# Mutating an antibody Fv against NEDD8

The target was the ubiquitin-like protein NEDD8: MLIKVKTLTGKEIEIDIEPMDKVERIKERVEEKEGIPPAQQRLIFSGKQMNDDKTASDYKVNGGSVLHLVLALRGGNR

The starting Fv, numbered sequentially along each chain, was: VH: QVQLQETGGGLVQPGGSMKISCVTSGFNLDYLVLSWVRQSPGKGLEWVAEIEELFGAVTTYYAPSVKGRFTVSRDDSQNMVYLQMNNLRAEDTGIYYCAQTDALLGYMEYWGQGTTVTVSS VL: DIVLTQTPLTLPVSPGQRATISCRASQSLDYAGYSFLNWYQQKPGQPPKLLVHAASTLASGVPARFSGSGSGTDFTLTIHPVEPEDFATYYCQQSSDYPFTFGGGTKLEIK

Backbone model:
């Protein structure tokens, strides 16, 4: 199914995913198109930050859904 | 025109509570990371708390010295961030700043003028 | 918690001289290709003002006489030449791990 990932600058990228794809896989597909490492990505859908080990279907992502991408590294050196 | 302004400071007794506010203007309301930082002569600058609000997703972080006593929150409709401070101690005395925090790298680019909280008998 | 140790506590200099301020971290601040060390200037009665982020990136509007350098655990803020308006207190701050922490400050004083 096709979904959109929208950045803070308003850029939209389109990616093809499956309902059972983990969020970490979605971030990998964003990396393939934009070169942004998954560790830097925060994905938000429907007011929730998406966890890497959950699936697209866990967040009720459907075809045509728009995910928000925000970059963050602060506090990540654990 | 990014601007931050703290309000609500004053005198409070030990064990008491106080709520201070940060008025935010010129920020993108779909995306805000904001820290509370306090300053005292004895402890210098101390990061206290952070609120990250991204497209309705809210995450908060607290310094160990305030965790369980302080709560940071945001009112989207009022362009306001709050710090609720409970069970206050003398060591919580200081000037409290709100500061806009860079989401990627965590530096604090814009600062308010500060509001003074005094915890004393 | 990451401890930041600034030296010296007080740095007397004359205008026109070079000032060098050190910040040492209790563990590496390097992560994902960045050094998470930031520098601030504070004058009495004012909030801190960002000078440098990511160890060496000058904030917008900061004069080129300010520079940051270093990586890992050892970082430096350099002011050359020192101008009369630069007499203030300088703080380093790390953002690599929560809680974020500040150094104890270095007071730059007229000699």
């Amino acid at each position: 199914m096709l979904i959109k990932v929208k950045t803070l600058t308003g850029k939209e990228i389109e990616i093809d995913i499956e309902p059972m794809d983990k969020v970490e896989r979605i971030k990998e597909r964003v990396e393939e198109k934009e070169g942004i490492p998954p560790a830097q990505q925060r994905l938000i859908f429907s007011g929730k930050q998406m966890n890497d080990d959950k699936t697209a279907s866990d967040y009720k992502v459907n075809g045509g859904s728009v995910l928000h991408l925000v970059l963050a590294l602060r506090g990540g050196n654990r | 025109q990014v601007q931050l302004q703290e309000t609500g400071g004053g005198l409070v007794q030990p064990g008491g509570s106080m709520k201070i506010s940060c008025v935010t203007s010129g920020f993108n309301l779909d995306y805000l990371v904001l820290s509370w930082v306090r300053q005292s002569p004895g402890k210098g600058l101390e990061w206290v708390a952070e609120i990250e609000e991204l497209f309705g997703a809210v995450t908060t972080y607290y310094a160990p010295s305030v965790k369980g006593r302080f709560t940071v929150s945001r009112d989207d409709s009022q362009n306001m961030v709050y710090l609720q401070m409970n069970n206050l101690r003398a060591e919580d005395t200081g000037i409290y700043y709100c500061a806009q925090t860079d989401a990627l790298l965590g530096y604090m680019e814009y600062w308010g003028q500060g509001t003074t909280v005094t915890v004393s008998s | 918690d990451i401890v930041l140790t600034q030296t010296p506590l007080t740095l007397p200099v004359s205008p026109g001289q070079r000032a060098t301020i050190s910040c040492r971290a209790s563990q590496s601040l390097d992560y994902a290709g960045y050094s998470f060390l930031n520098w601030y200037q504070q004058k009495p009665g004012q909030p801190p003002k960002l000078l440098v982020h990511a160890a060496s990136t000058l904030a917008s509007g900061v004069p080129a006489r300010f520079s940051g350098s270093g990586s890992g655990t050892d970082f430096t803020l350099t002011i050359h030449p020192v101008e009369p308006e630069d007499f203030a207190t300088y703080y380093c701050q790390q953002s690599s791990d929560y809680p974020f922490t500040f150094g104890g400050g270095t007071k730059l004083e007229i000699k």

All structures and outcomes below were computed predictions, and none was confirmed by experiment.

Step 1. Heavy D102T was combined with light S28P/A32S. Heavy D102 had grazed target R74, light S28 had made a backbone hydrogen bond to target N77, and light A32 had rested on target L73. The prediction was that these mutations weakened binding. Light S32 found a hydrogen bond to target Q40, light P28 had no lasting contact, and heavy T102 stayed marginal. The new bond may not have repaid what was given up, and the starting design remained the baseline.

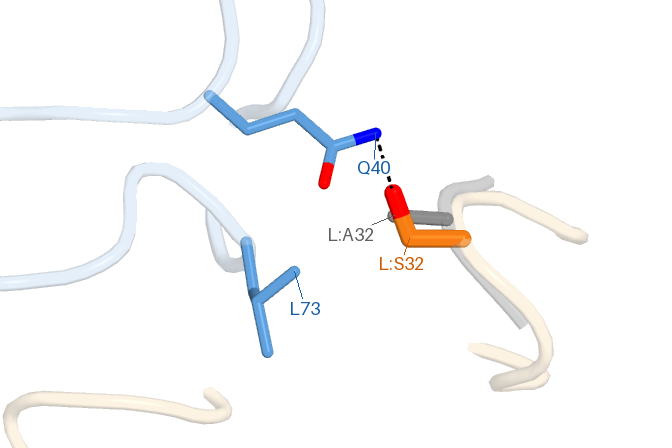
Light A32S beside target Q40 and L73, with the old side chain gray, the new one orange and target residues blue. Only one of the repeated predictions is pictured each time, with dashes for its possible hydrogen bonds; the discussion ignores those that don't recur across predictions.

Step 2. Light S96D/D97Q altered CDR-L3 beside NEDD8's C-terminal tail. Light S96 had formed backbone hydrogen bonds with target G75, G76 and N77, while light D97 had only brushed the tail. The modelled interface became stronger, and this design became the baseline. Light D96 kept the bonds to both glycines and added a salt bridge with target R78. Light Y31 also shifted onto that arginine, and light Q97 stayed peripheral. The rearranged hold on the tail may have helped, but no single mutation or contact could be credited.

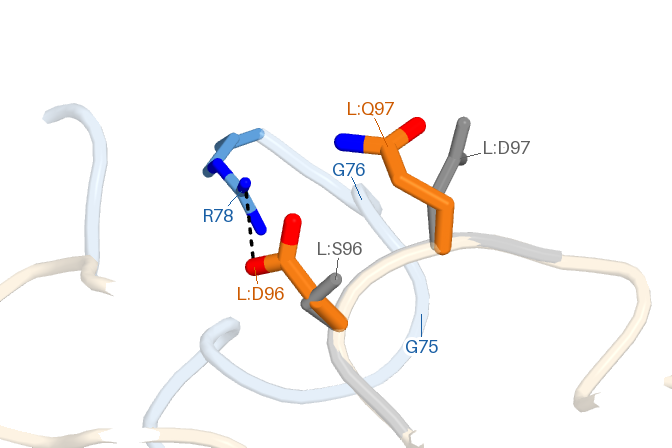
Light S96D/D97Q with target G75, G76 and R78.

Step 3. Heavy A57V/A103V enlarged two alanines. Heavy A57 had scarcely reached target I44, G47, K48 and Q49, and heavy A103 had made a backbone hydrogen bond to target R74. Per the model, binding moved upward, and both mutations were carried forward. Heavy V57 settled against target I44, G47 and K48, while heavy V103 kept the bond and reached target L8. Compact nonpolar side chains plausibly filled gaps around NEDD8's hydrophobic patch of L8, I44 and V70, although their separate shares were unknown.

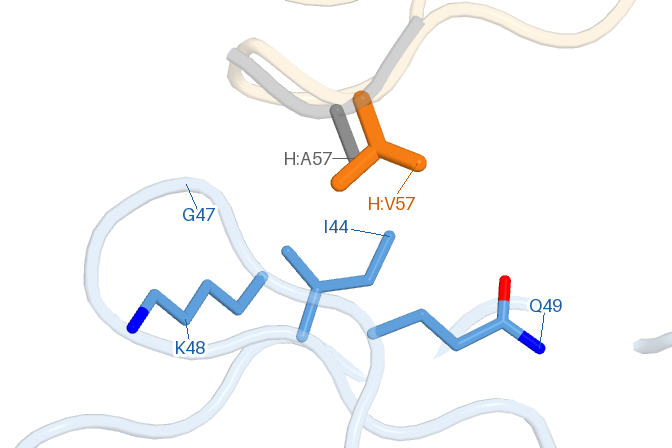
Heavy A57V with target I44, G47, K48 and Q49.

Step 4. Heavy L54Q/L104F replaced two leucines. Heavy L54 had lain against target V70, and heavy L104 against target L71 and L73, with a backbone bond to R74. Predicted affinity decreased sharply, so the baseline stood. Heavy Q54 still met target V70, and heavy F104 extended its reach to target Q40 and A72. Wider contact did not mean a better fit: a polar amide on a hydrophobic surface, or a rigid ring crowding the base of the tail, could have been costly.

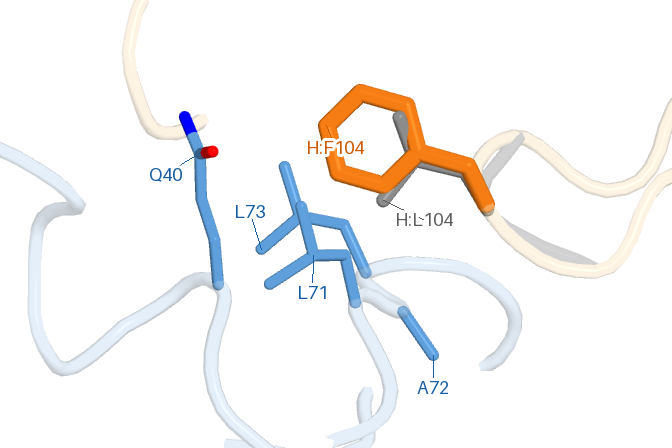
Heavy L104F with target Q40, L71, A72 and L73.

Step 5. Heavy L54F/F55L came with light F100W. Heavy L54 had touched target V70, heavy F55 had spanned target L8, I44, H68 and V70, and light F100 had supported target R74. The combination was predicted to weaken binding greatly and was dropped. Heavy F54 added target I44 and light W100 added target G75, but heavy L55 retained only target H68. Moving the ring one position along CDR-H2 probably left the patch less well covered, though the bulky tryptophan may also have mattered.

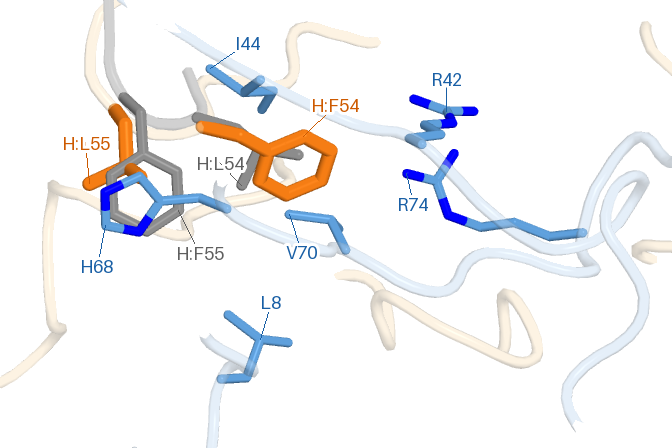
Heavy L54F/F55L with target L8, R42, I44, H68, V70 and R74.

Step 6. Heavy Y31M/D102T was paired with light F100P. Heavy Y31 had contacted target L8, while heavy D102 had skimmed target R74 and light F100 had pressed against it. The computed interface became much weaker than the baseline's. Heavy M31 still reached target L8, but light P100 made no stable contact, and target R74 lost both its packing with heavy V33 and its salt bridge with heavy E52. Removing the phenyl ring likely disturbed the pocket that the two chains formed around this arginine.

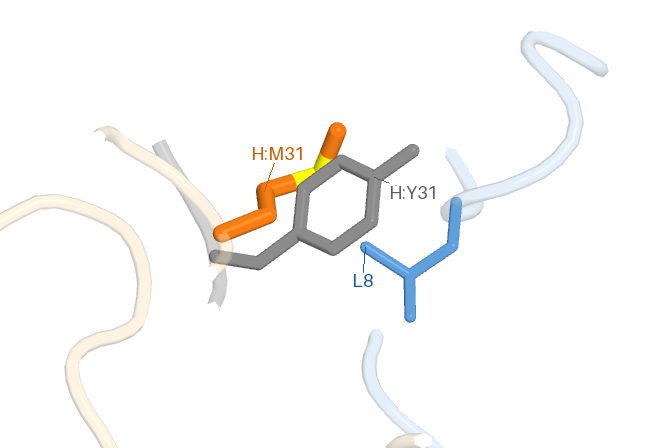
Heavy Y31M with target L8.

Step 7. Heavy G56T/V57T was tried with light A32E. Heavy G56 had grazed target G47, heavy V57 had covered target I44, G47 and K48, and light A32 had lightly touched target Q40 and L73. In the model, binding moved steeply downward, and the baseline was kept. Both threonines hydrogen-bonded to the backbone of target G47, but heavy T57 gave up the valine's packing, and light E32 merely brushed target Q40. Polar groups must shed water to bind, so the new bonds may have been a poor exchange for nonpolar contact.

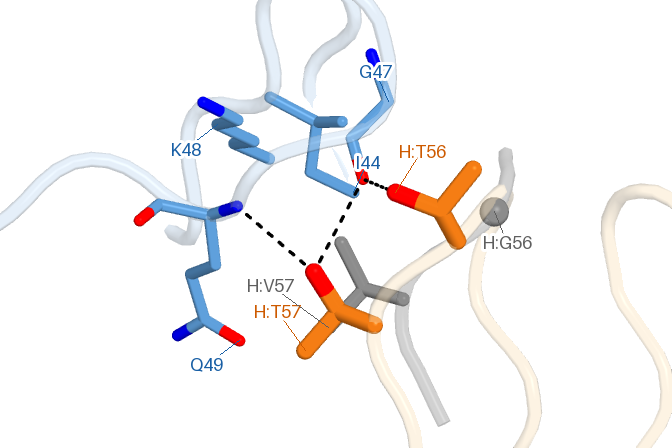
Heavy G56T/V57T with target I44, G47, K48 and Q49.

Step 8. Heavy N28H/L29K changed two CDR-H1 residues that had made no consistent contact with NEDD8. Predicted affinity increased, and the pair joined the baseline. Neither new side chain engaged the target, although packing on target I44 passed from heavy V57 to heavy L54. An indirect effect on loop shape was possible, but the contacts did not explain the gain.

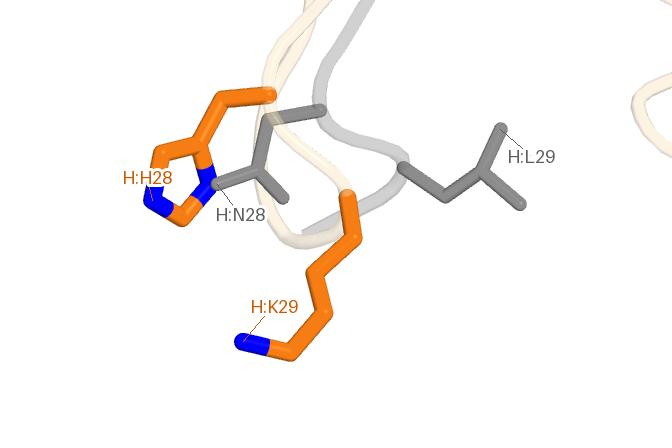
Heavy N28H/L29K, with no target residue near enough to be drawn.

Step 9. Heavy L105Q accompanied light S95L. Heavy L105 had only skimmed target R74, and light S95 had bonded backbone to backbone with target G75. The prediction was for much weaker binding, and neither mutation was kept. Light L95 preserved the bond and pressed on target R74, which lost its salt bridge with heavy E52 and its hydrogen bond with heavy V103. The larger side chain may have nudged the arginine away from its partners.

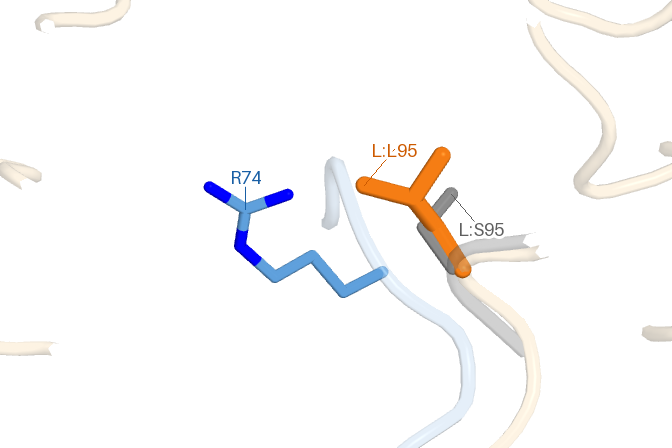
Light S95L with target R74.

Step 10. Light A55G/F100Y changed an alanine with no regular target contact and the ring that had supported target R74. The modelled interface became neither clearly stronger nor weaker, so the baseline stayed. Light G55 remained out of contact, and light Y100 hydrogen-bonded to target R74. That arginine also gained a backbone bond with heavy D102 and lost one with heavy L104. Tyrosine preserved the aromatic ring, and the exchanged contacts apparently balanced out.

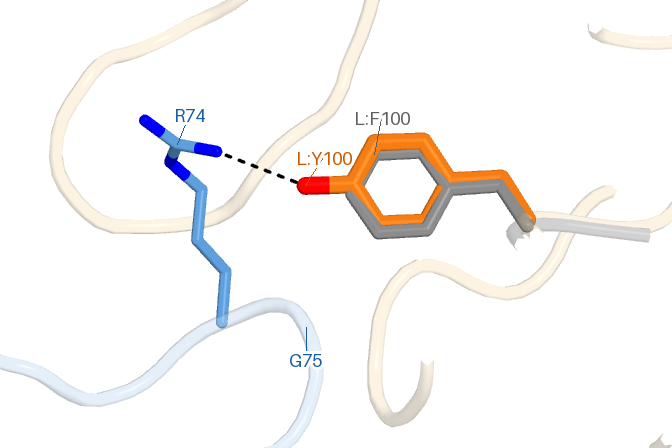
Light F100Y with target R74 and G75.

Step 11. Heavy Y31R was combined with light S95Y. Heavy Y31 had leaned on target L8, and light S95 had held the backbone of target G75. Per the model, binding fell far below the baseline. Heavy R31 kept contact with target L8 and bonded to its backbone. Light Y95 still held target G75, but neighbouring light D96 lost its own bond to that glycine. Bulk beside the tail may again have been to blame, as might a charge next to the hydrophobic patch.

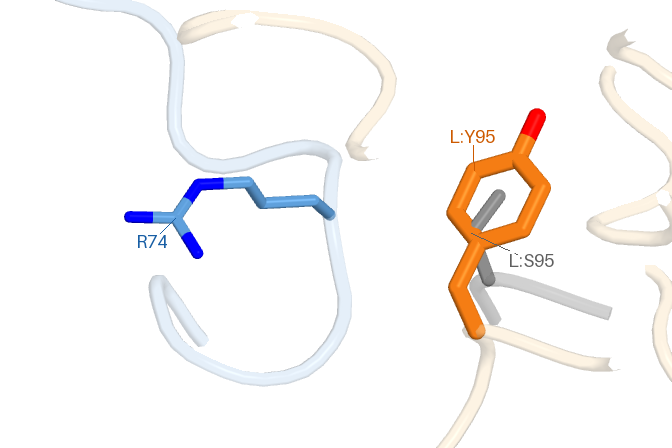
Light S95Y with target R74.

Step 12. Heavy G56H/G106W gave side chains to two glycines, which had faintly touched target G47 and R74, respectively. Computed affinity decreased greatly, and the pair was discarded. Heavy H56 added no contact, while heavy W106 lay against target L73. Target R74 gained light Y31 as a neighbour but lost its packing with heavy V33 and its bond with heavy V103. The glycines may have provided room, or backbone conformations, that larger residues could not.

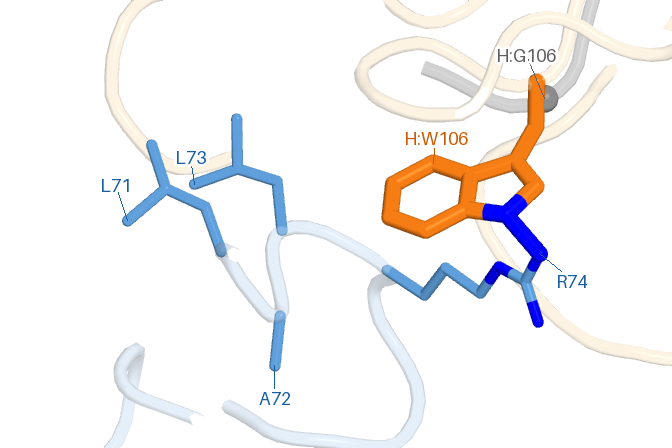
Heavy G106W with target L71, A72, L73 and R74.

Step 13. Heavy D102N/V103T altered CDR-H3 with little change in size. Heavy D102 had grazed target R74, and heavy V103 had bonded to it through the backbone while touching target L8. The pair was predicted to weaken binding and was not kept. Both new residues made the same contacts as before, although light Y31 left target Q40. The contacts offered little explanation, but a hydroxyl in place of a methyl may have suited target L8 less well.

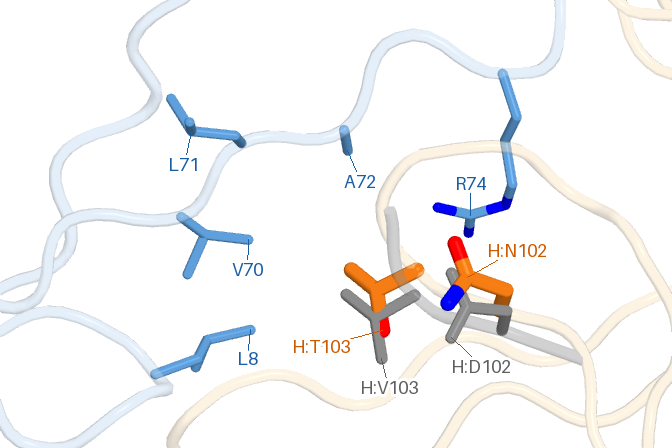
Heavy D102N/V103T with target L8, V70, L71, A72 and R74.

Step 14. Light D96M/F100Y returned to CDR-L3. Light D96 had made backbone bonds with target G75, G76 and R78, plus a salt bridge to the last, and light F100 had flanked target R74. The predicted interface was about as strong as before, leaving the baseline in place. Light M96 lost both links to target R78 but held the two glycines, and light Y100 behaved as in step 10. Since that step had also been neutral, the salt bridge appeared dispensable.

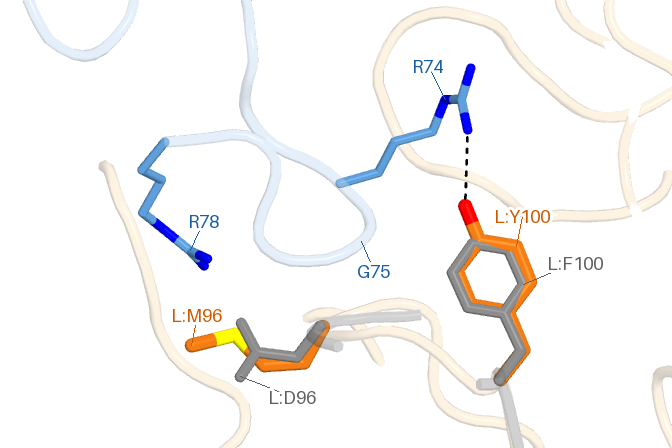
Light D96M/F100Y with target R74, G75 and R78.

Step 15. Heavy E53Y/T101V/L104M spanned two loops. Heavy E53 had lacked a stable contact, heavy T101 had brushed target R74, and heavy L104 had sat on target L71 and L73 while bonding to the R74 backbone. Modelled binding moved upward, and all three mutations entered the baseline. Heavy M104 kept those contacts and added a backbone bond with target L73, and heavy F55 regained target V70. Heavy Y53 and V101 made no new contacts. Flexible methionine may have fitted the base of the tail well, though the other two could have helped indirectly.

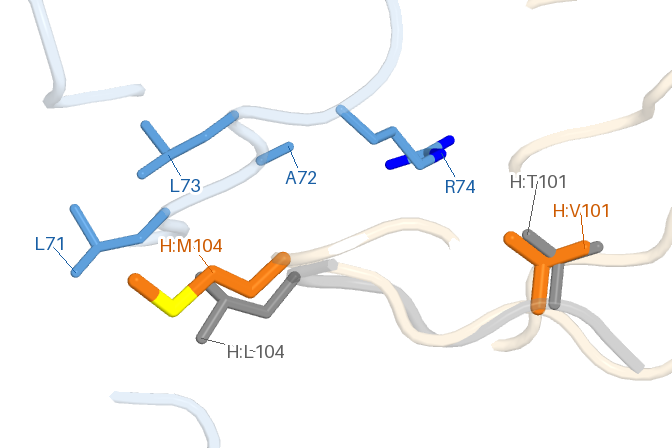
Heavy T101V/L104M with target L71, A72, L73 and R74.

Step 16. Heavy V57L was paired with light Y34R. Heavy V57 had rested on target I44 and K48, and light Y34 on target L73. Expected affinity decreased relative to the baseline, which was retained. Heavy L57 touched target I44 and Q49, heavy F55 lost target I44, and light R34 hardly reached target L73. The longer leucine may have displaced its neighbour, and arginine was probably a poor substitute for an aromatic face against a nonpolar side chain.

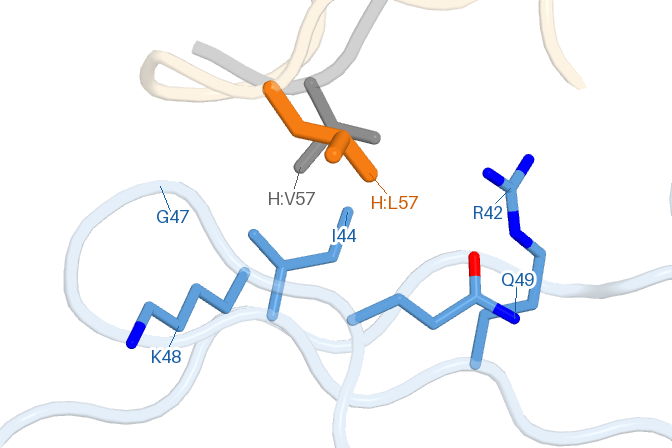
Heavy V57L with target R42, I44, G47, K48 and Q49.

Step 17. Heavy V103E/M104L introduced a charge and restored the original leucine. Heavy V103 had touched target L8 and heavy M104 had touched target L71 and L73, both also bonding to the tail through their backbones. The prediction was weaker binding, so the baseline held. All these contacts persisted and thus did not explain the drop. A carboxylate beside nonpolar target L8 was a plausible cost, in line with step 13, but losing the methionine could also have contributed.

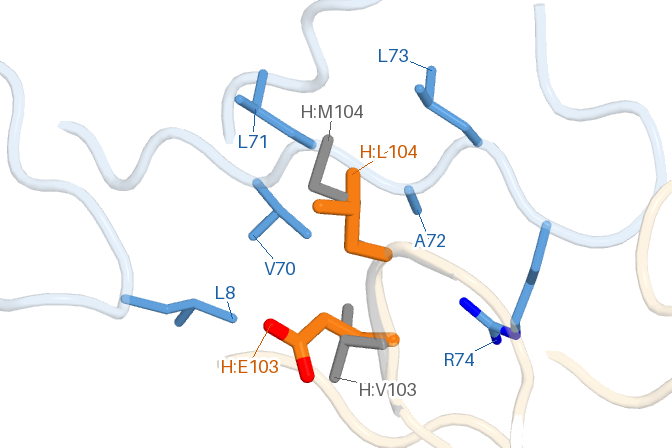
Heavy V103E/M104L with target L8, V70, L71, A72, L73 and R74.

Step 18. Heavy F55L/G56E came with light Y98R. Heavy F55 had covered target L8, I44, H68 and V70, heavy G56 had grazed target G47, and light Y98 had hydrogen-bonded to target R74 while lying against G75. The modelled interface became much weaker, and the mutations were dropped. Heavy L55 kept only target I44 and H68, heavy L54 came off the patch, and heavy E56 gained nothing. Light R98 bonded to the backbone of target G75 but placed a positive charge near target R74. Lost packing and charge repulsion were both likely causes.

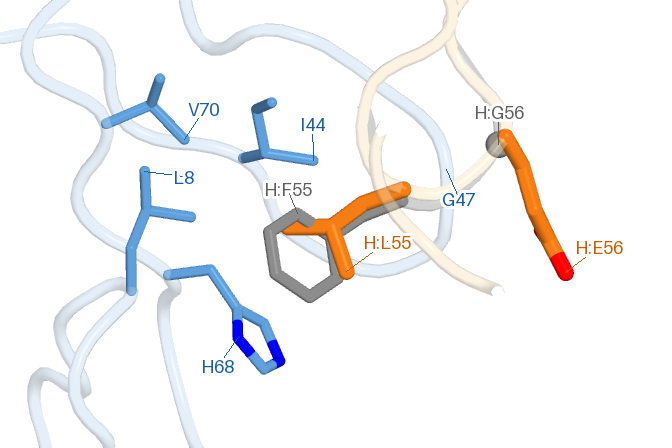
Heavy F55L/G56E with target L8, I44, G47, H68 and V70.

The best design overall came from step 15 and was predicted to bind far better than the start. It carried heavy N28H/L29K/E53Y/A57V/T101V/A103V/L104M and light S96D/D97Q.

Its sequence was: VH: QVQLQETGGGLVQPGGSMKISCVTSGFHKDYLVLSWVRQSPGKGLEWVAEIEYLFGVVTTYYAPSVKGRFTVSRDDSQNMVYLQMNNLRAEDTGIYYCAQVDVMLGYMEYWGQGTTVTVSS VL: DIVLTQTPLTLPVSPGQRATISCRASQSLDYAGYSFLNWYQQKPGQPPKLLVHAASTLASGVPARFSGSGSGTDFTLTIHPVEPEDFATYYCQQSDQYPFTFGGGTKLEIK

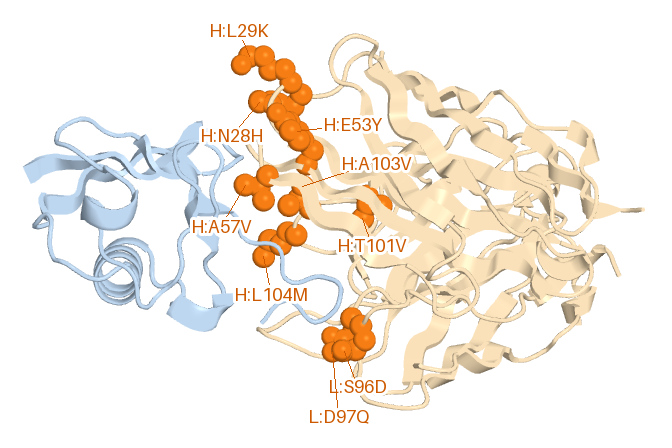
The whole final complex, with NEDD8 pale blue, the Fv pale orange and the side chains that differ from the start as orange spheres.

Taken together, the predictions favored a binder that held both NEDD8's hydrophobic patch and its tail, although the grouped mutations left each position's preference an inference. Over target L8, I44, H68 and V70, they favored an aromatic ring at heavy F55, supported by heavy Y31 and L54, with compact nonpolar valines at heavy 57 and 103. Around target L71 and L73, they favored an aliphatic side chain such as methionine at heavy 104, alongside the rings of light Y34 and F36.

In the tail, the favored designs enclosed target R74 with the carboxylates of heavy E50 and E52, the nonpolar heavy V33, and the rings of light Y98 and F100, the last of which could apparently also be tyrosine. Backbone hydrogen bonds from heavy 103 and 104 and light 95 and 96 secured the tail, whereas the salt bridge to target R78 seemed optional.

The predictions disfavored combinations that put polar or charged side chains against the patch, replaced heavy F55 with leucine, or placed proline at light 100 or a positive charge at light 98. They also favored keeping light S95 and heavy G56 and G106 small, since designs with larger residues there were predicted to bind much more weakly even when they gained contacts.